The target was the transcriptional antiterminator Rof from the Bacteroidota/Chlorobiota group: MTDYTPIACDFHDRLESWAVRREAVEVLWRAPEAEHAARTTIEDVFAKDGADWVRLGTGETVRADALVSVGGVPLAKAC

The starting binder was an antibody Fv: VH: EVQLVQSGAEVKKPGASVKVSCKASGYTLTDYAIHWVRQAPGQGLEWIGGINPKYEALIYRRKFQGRVTMTADTSTSTVYMELSSLRSEDTAVYYCAREENGGFDYWGQGTLVTVSS VL: DVQVTQSPSSLSASVGDRVTITCRSSQSHEYYPDEPTISWYLHKPGKAPQLLIYEATNRASGVPDRFSGSGSGTDFTLTISSLQPEDFATYYCMQNYGGVITFGQGTKVEIK

Computed backbone of the complex, before any changes:
């Protein structure tokens, strides 16, 4: 995965905590050409092909390093 | 029958804002995303962004980020698009369209927004 | 970046001709794991665009069977098997990838 940047462990733990609680939170993420926002649950956090992924209650799946913030917490990249 | 009915034509000066409404009937607003598309004179179709009212989900084309706001009022079955800091190149016909199966199956009639000094 | 290119930009044809319009989508980004979808629209001046084809191959309700869509991957085609006078219009392909929309530049079809 040449362009994937791993997320920080404590941010990953936050994602897993939101997934367990199933409460709707504000999710902001960015991709080329577009800015995304949704108020939704985190349904799953999983690893695939060398990257972490987040499945949203919207049915969308987002690569974790595309996140801007979740629940008001800015993305933290790995150290 | 599904209908999207938009607010009337607007004439604005540069630097102003415009808010266009799109009232949906014949279906439940929260079941589908609504997108906004414009066509400037002599130009092709240009996507602005979309809103899924069920999730308060927003997608804005990066070109418009910071100038566009999309909202929904489920009690009136209406979505809105507000474009601020208007320029002459924002003169266009603005359409709302409902997304189903990845395509836009129903469109509003269009709203002409003219930006002139 | 996601870009969608239509070919040709314009064409002239006679009633009864078979017309083919192509649409090439650009490479998808790894941020959206789902596959993009392609739809096709007819647009006449003063009217809202009309959906012809969704999910690359499915005709929308009420669309005559002379319109068909084909293709996969990055190359897609709209075919009008026998051009009619009412088919004089500009045609657009649209890529929907993760809710991000990109229109082709349009193809103007003129009747000889």
């Amino acid at each position: 995965m040449t362009d994937y940047t791993p997320i920080a462990c404590d941010f990953h733990d936050r994602l897993e905590s939101w997934a367990v609680r199933r409460e709707a939170v504000e999710v902001l993420w960015r991709a080329p050409e577009a800015e995304h926002a949704a108020r939704t649950t985190i349904e799953d956090v999983f690893a695939k092909d060398g990257a972490d992924w987040v499945r949203l209650g919207t049915g969308e799946t987002v690569r974790a390093d595309a996140l801007v913030s979740v629940g008001g917490v800015p993305l933290a990249k790995a150290c | 029958e599904v209908q999207l009915v938009q607010s009337g034509a607007e004439v604005k000066k540069p630097g102003a804002s415009v808010k266009v409404s799109c009232k949906a009937s014949g279906y439940t607003l929260t079941d589908y995303a609504i997108h906004w598309v414009r066509q400037a004179p002599g130009q092709g179709l240009e996507w602005i962004g979309g809103i899924n009212p069920k999730y308060e989900a927003l997608i804005y084309r990066r070109k418009f980020q910071g100038r566009v706001t999309m909202t929904a009022d489920t009690s009136t079955s209406t979505v809105y698009m507000e474009l601020s800091s208007l320029r002459s190149e924002d003169t266009a016909v603005y359409y709302c369209a409902r997304e189903e199966n990845g395509g836009f199956d129903y469109w509003g009639q269009g709203t002409l927004v003219t930006v002139s000094s | 970046d996601v870009q969608v290119t239509q070919s040709p930009s314009s064409l002239s044809a006679s009633v009864g001709d078979r017309v083919t319009i192509t649409c090439r989508s650009s490479q998808s980004h790894e941020y959206y794991p789902d596959e993009p979808t392609i739809s096709w629209y007819l647009h006449k001046p003063g009217k809202a665009p009309q959906l012809l084809i969704y999910e690359a191959t499915n005709r929308a309700s009420g669309v005559p069977d002379r319109f068909s869509g084909s293709g996969s991957g990055t190359d897609f085609t709209l075919t009008i098997s026998s051009l009619q006078p009412e088919d004089f219009a500009t045609y657009y392909c649209m890529q929907n990838y993760g809710g991000v929309i990109t229109f082709g530049q349009g193809t103007k079809v003129e009747i000889k």

Binder residues carry the prefix H: or L: for the heavy or light chain, and target residues carry none. Numbering is sequential along each chain. Structures and outcomes alike were computed, with no laboratory measurement behind them.

The site centred on the target strand from A34 to T40. CDR-H2 and the adjoining framework lay along it, with backbone hydrogen bonds joining H:Y55 to R39, H:L58 to A37 and H:Y60 to E35. CDR-L1 covered the neighbouring surface, where L:Y31 rested against A31, P32, R63 and A66, L:Y32 against A31 and H36, and L:P33 against W53 and T61. Each candidate was made from the working design, the best so far, and compared with it.

The predicted effect of the first change, H:Y55D, was weaker binding. The tyrosine had lain against T58 while its backbone paired with R39. Aspartate is short, charged and costly to bury, so it may have been a poor cover for T58, although the candidate could not be placed reliably on the target.

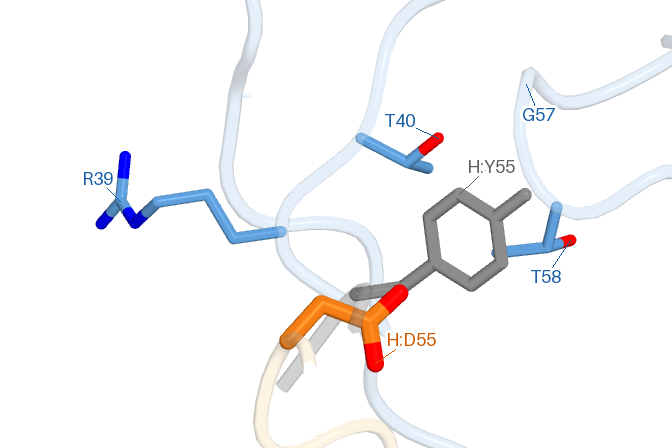
H:Y55D near R39, T40, G57 and T58, with the old side chain in gray, the new one in orange and target residues in blue. The close-ups each come from a single predicted structure, whose polar contacts are dashed; some don't hold up in repeat predictions, and the text doesn't count them.

The predicted affinity of the L:Y31E candidate came out behind that of the working design. The ring had spanned the nonpolar side chains of A31, P32 and A66, as well as R63. Glutamate might in principle pair with that arginine, but no dependable binding geometry emerged, which suggested that the broad ring was worth more than a complementary charge.

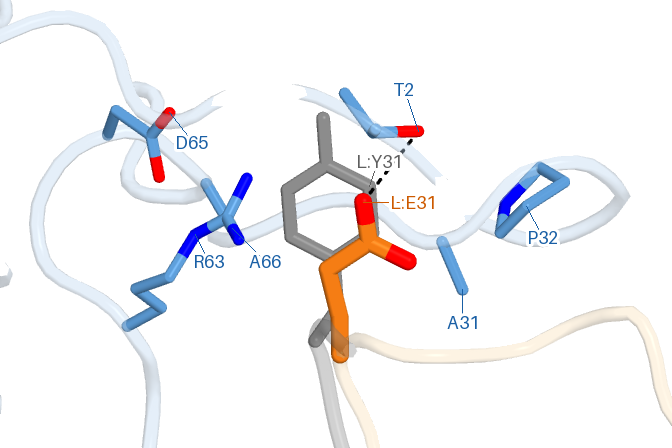
L:Y31E among A31, P32, R63 and A66.

Relative to the working design, H:Y55T, H:I59V, L:E30M and L:Y32F together weakened the modelled association. The original residues had touched T58, H36, M1 and A31. Phenylalanine lacks the hydroxyl with which L:Y32 probably made its hydrogen bond to H36, and valine offers that histidine less surface than isoleucine. The new contacts were uncertain, however, and no single change could be blamed.

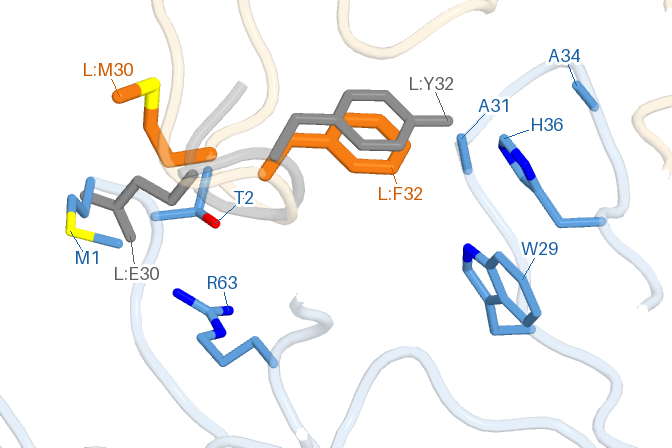
L:Y32F and L:E30M with M1, T2, A31 and H36.

The candidate carrying H:Y55H and H:L58Y was predicted to be affinity-lowering. Both positions had bonded to the target strand through their backbones. Such bonds need no particular side chain, but side chains influence how a strand lies, and these may have disturbed the pairing. The modelled complex was too uncertain to confirm this.

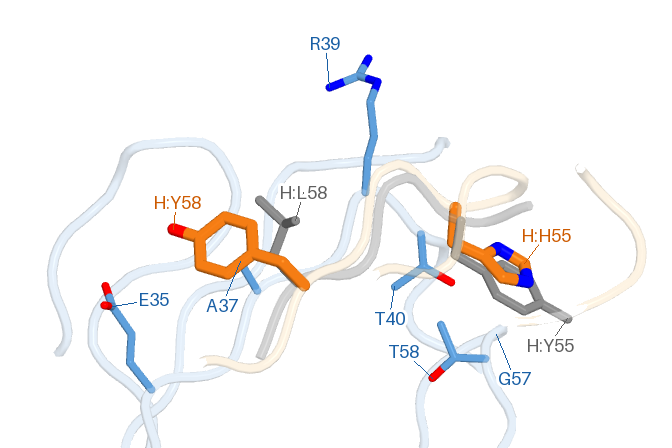
H:Y55H and H:L58Y beside E35, A37, R39 and T58.

Introduced into the working design, H:A57M, H:L58I, H:I59H and L:Y31I produced a computed loss in binding. They altered consecutive residues facing A38, A37 and H36 and removed the ring beside P32. Either region could have been responsible, and no trustworthy arrangement was found to distinguish them.

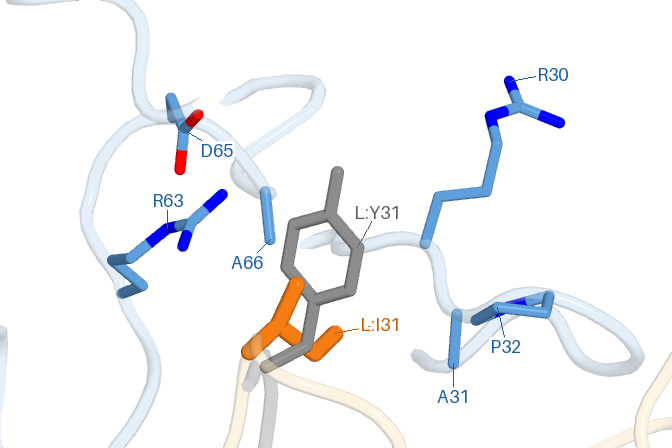
L:Y31I near A31, P32, R63 and A66.

Pairing H:A57M with L:H29V was expected to make binding weaker. The alanine had sat against A38 and the histidine against P32. Methionine may have been too long for that close approach, but it was never tried alone, and its placement remained unresolved.

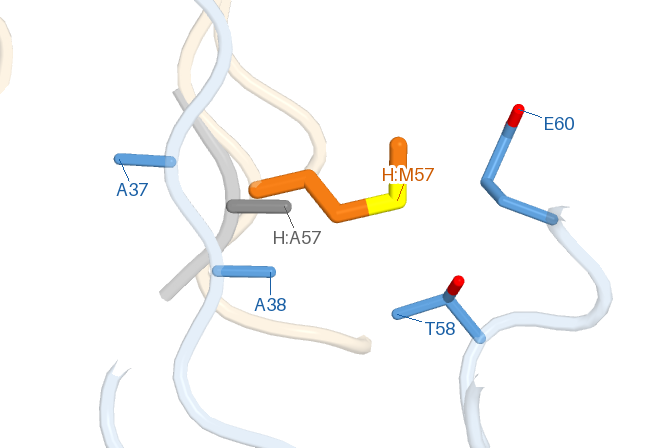
H:A57M with A37, A38, T58 and E60.

Set against the working design, still the starting sequence, L:Y97Q came out ahead in predicted affinity. Neither residue at this CDR-L3 position made a persistent contact with the target, so the contacts did not explain the gain. The change was carried forward.

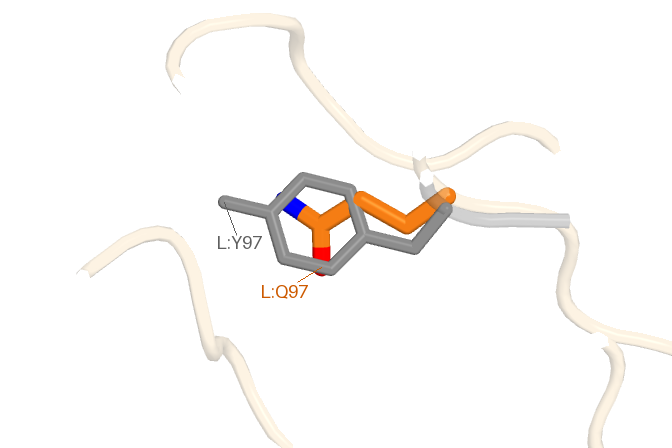
L:Y97Q, with no target residue close enough to be drawn.

Relative to this new working design, H:Y55W, H:A57G, L:Y31D and L:Y32L weakened the predicted association. The changes replaced the tyrosines covering T58, P32 and H36 and removed the methyl group facing A38. Poorer nonpolar packing was a plausible cause, though the candidate had no well-defined position on the target.

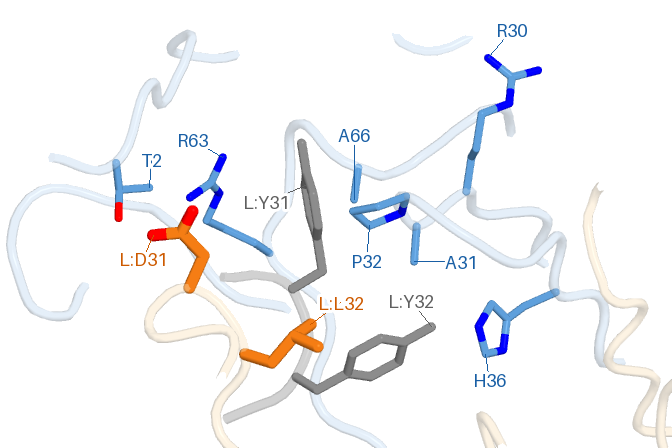
L:Y31D and L:Y32L, laid onto the earlier design's pose, near A31, P32, H36, R63 and A66.

The combination of L:E35P and L:I101L was classed as strongly affinity-lowering in the prediction. Neither original residue had kept contact with the target, and no reliable complex was obtained. Proline restricts the backbone and removes an amide hydrogen, so it may have distorted CDR-L1 just beyond the contacting residues, but its effect was not isolated.

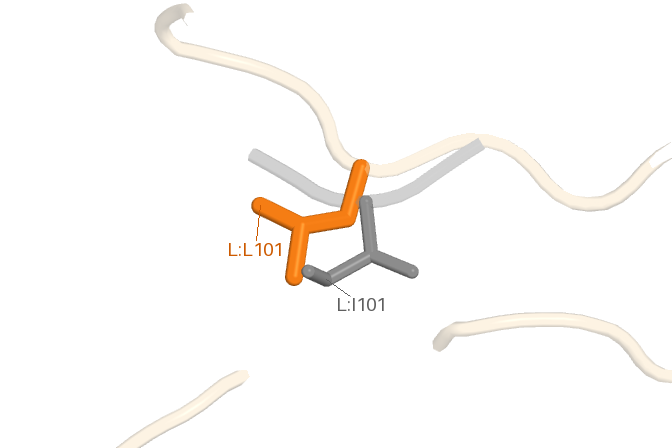
L:I101L, laid onto the earlier design's pose, with no target residue within drawing range.

Introduced together, L:P33L and L:Q97L produced a large predicted gain in binding. Proline had touched W53 and T61, whereas leucine also reached F46 and K48 and formed a backbone hydrogen bond with T61. Nearby, L:Y31 gained a backbone bond to R63, L:Y32 met V62 and L:D34 met E60.

Leucine supplies both the amide hydrogen that proline lacks and a longer nonpolar side chain, which probably let the loop pair with this second target strand while covering the aromatic patch. L:L97 made no lasting contact, so the structure pointed to L:33, although the changes were not separated. Both entered the working design.

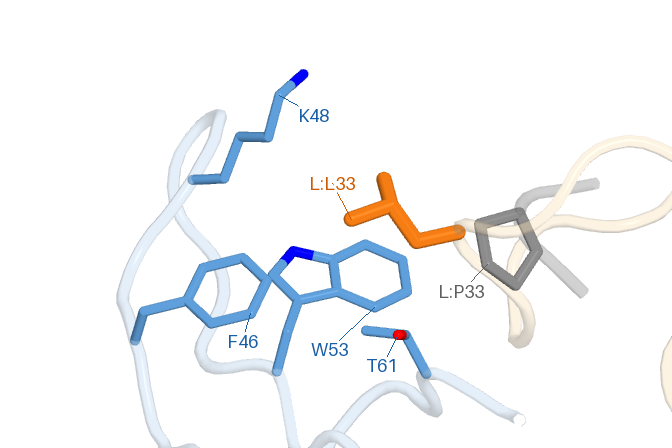
L:P33L against F46, K48, W53 and T61.

The expected effect of H:E56D with L:L33I was much weaker binding. The glutamate had leaned on R39, and the leucine had occupied the patch around F46 and W53. Both changes looked conservative, yet aspartate has less reach, and isoleucine branches next to the backbone, where it might crowd the pairing with T61. Without a credible model of the complex, either explanation remained open.

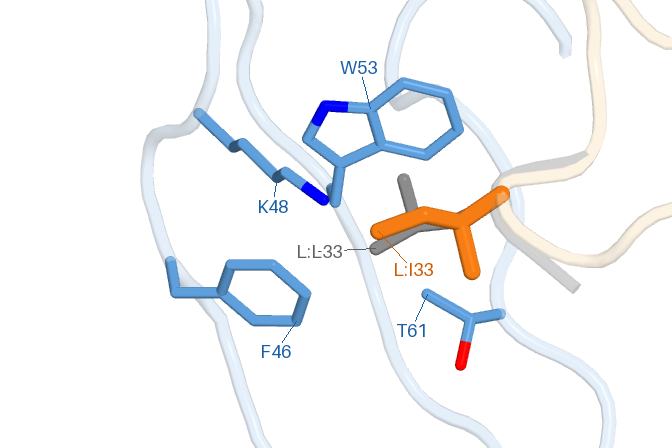
L:L33I beside F46, K48, W53 and T61.

The computed affinity of the candidate with L:L97Q and L:I101L fell behind that of the working design. Neither position engaged the target steadily before or after. Elsewhere, L:D34 lost its contact with E60 while H:I59 gained one with A34, hinting at an indirect shift in how the Fv sat.

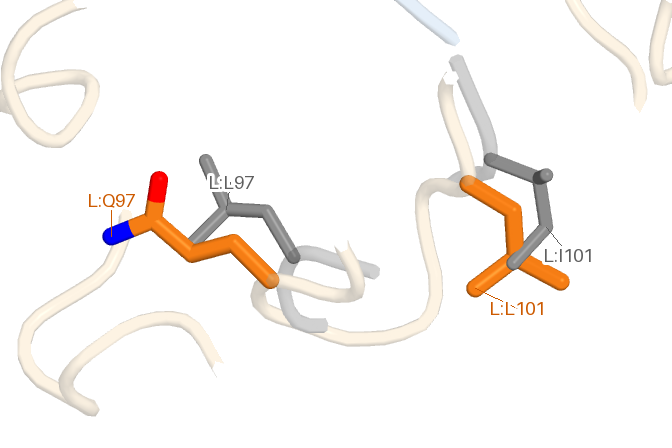
L:L97Q and L:I101L, with no target residue near enough to show.

Relative to the working design, H:Y55D with L:Y31W greatly weakened the modelled association. H:Y55 had hydrogen-bonded to the backbones of R39 and G57 and covered G57 and T58. Aspartate only grazed R39 and T58, and the contacts of H:E56 with R39 and L:V2 with E33 disappeared. Tryptophan kept the backbone bond to R63 and stayed against P32 and A66, but no longer packed against R63. Since H:Y55D had been unfavourable alone, it probably contributed here.

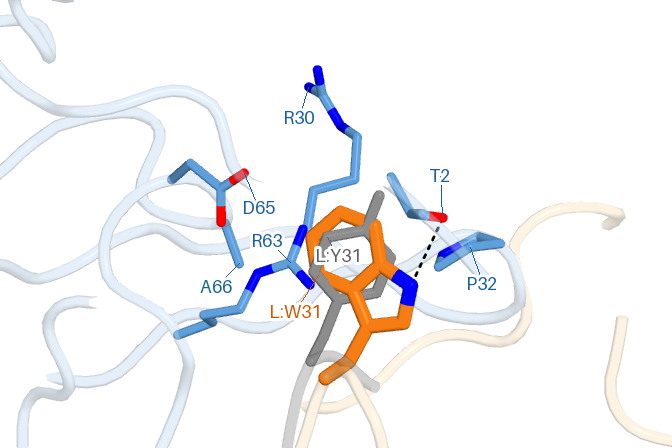
L:Y31W among R30, P32, R63 and A66.

The L:H29N candidate was predicted to be roughly affinity-preserving. The histidine, which had touched P32 in the starting design, no longer had a steady target partner, and asparagine found none either. The working design stayed as it was.

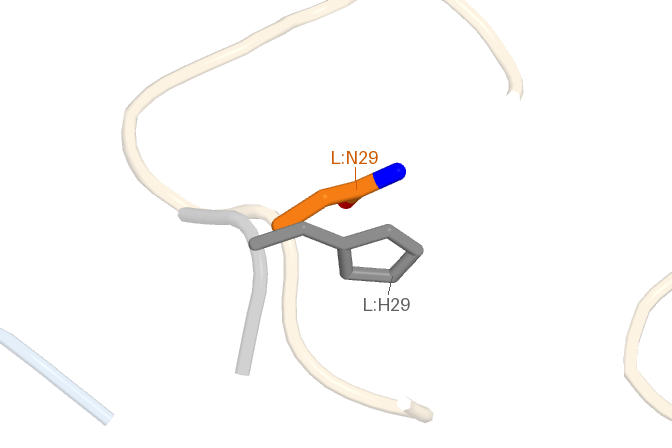
L:H29N, with no target residue close enough to appear.

Introduced into the working design, H:E100D and H:F104L produced a computed loss in binding. These CDR-H3 positions had no consistent contact with the target in either form, leaving the loss unexplained by the interface.

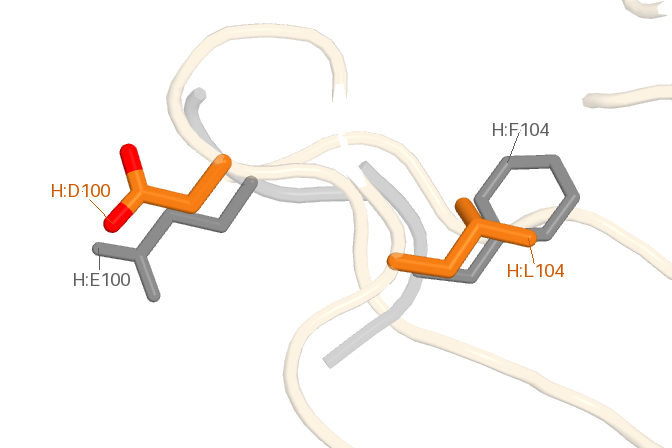
H:E100D and H:F104L, with no target residue in drawing range.

The predicted effect of combining H:F104L, L:H29N, L:L97Q and L:I101L was stronger binding. L:N29 now formed a hydrogen bond to E33, whose carboxylate suits an amide donor, and L:E30 gained one to the backbone of T2. The other changed residues still had no steady target contact. Each change had appeared in an even or losing candidate made from the same working design, so the benefit seemed to depend on their combination. All four were carried forward.

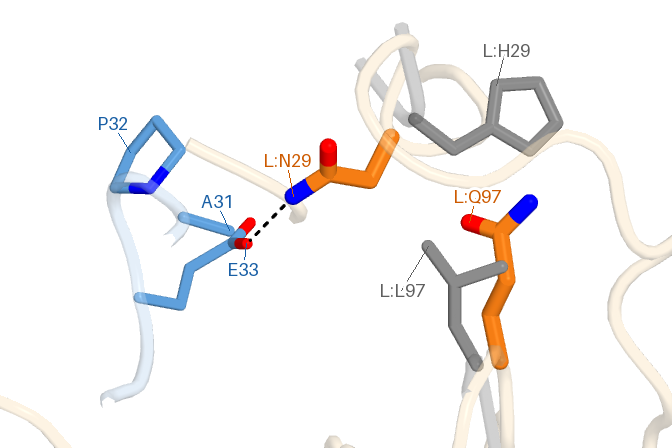
L:H29N and L:L97Q with A31, P32 and E33.

The candidate bearing H:Y55Q, H:L58I, L:Y31R and L:L33F came out behind the working design in predicted affinity. Backbone bonds survived at every changed position, glutamine still touched T58, and phenylalanine kept the partners of leucine. Arginine, however, gave up A31 and P32 and brought a positive charge close to R63. Contacts of H:A57 with A38, L:V2 with E33 and L:Y32 with V62 were also lost. Repulsion and reduced packing were plausible causes, though no change was tested separately.

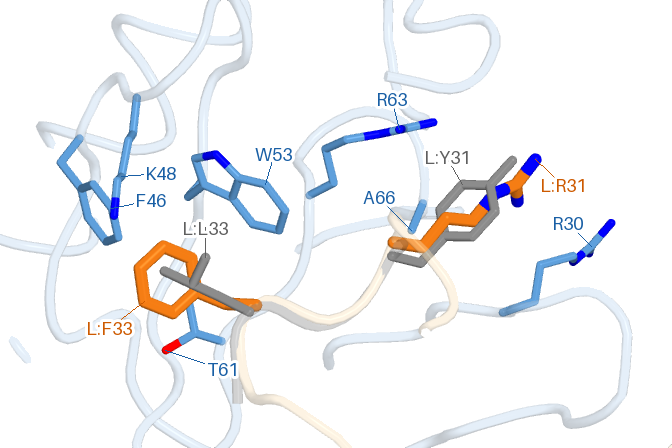
L:Y31R and L:L33F with F46, K48, W53, T61, R63 and A66.

The best design overall thus differed from the start by H:F104L, L:H29N, L:P33L, L:Y97Q and L:I101L. It was predicted to bind far better than the starting Fv, and its interface was modelled with confidence.

Its sequence was: VH: EVQLVQSGAEVKKPGASVKVSCKASGYTLTDYAIHWVRQAPGQGLEWIGGINPKYEALIYRRKFQGRVTMTADTSTSTVYMELSSLRSEDTAVYYCAREENGGLDYWGQGTLVTVSS VL: DVQVTQSPSSLSASVGDRVTITCRSSQSNEYYLDEPTISWYLHKPGKAPQLLIYEATNRASGVPDRFSGSGSGTDFTLTISSLQPEDFATYYCMQNQGGVLTFGQGTKVEIK

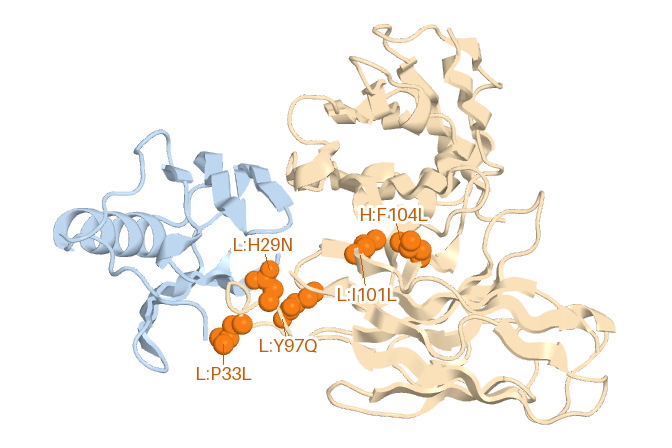
The whole final complex, with the target in pale blue, the binder in pale orange and side chains that differ from the start as orange spheres.

Taken together, the predictions favoured a binder that paired its backbone with two target strands: H:Y55, H:L58 and H:Y60 along R39, A37 and E35, and L:Y31 and L:L33 along R63 and T61. On the heavy chain, the preferred design kept tyrosine at H:55 over T58, a small residue at H:57 against A38 and isoleucine at H:59 against H36, with salt bridges from H:E56 to R39 and H:R62 to E35. On the light chain, it had tyrosines at L:31 for the surface around P32 and at L:32 for H36, and at L:33 a nonpolar leucine with a free backbone amide beside F46 and W53. Polar side chains at L:29 and L:30 bonded to E33 and the target's N-terminus, the asparagine doing so only alongside other changes.

The predictions most directly disfavoured acidic replacements for H:Y55 and L:Y31. Combined changes also cast suspicion on arginine at L:31, bulk at H:57, isoleucine at L:33 and proline at L:35. Positions in CDR-H3 and CDR-L3 affected predicted binding without steady target contact, and were best judged in the context of the whole design.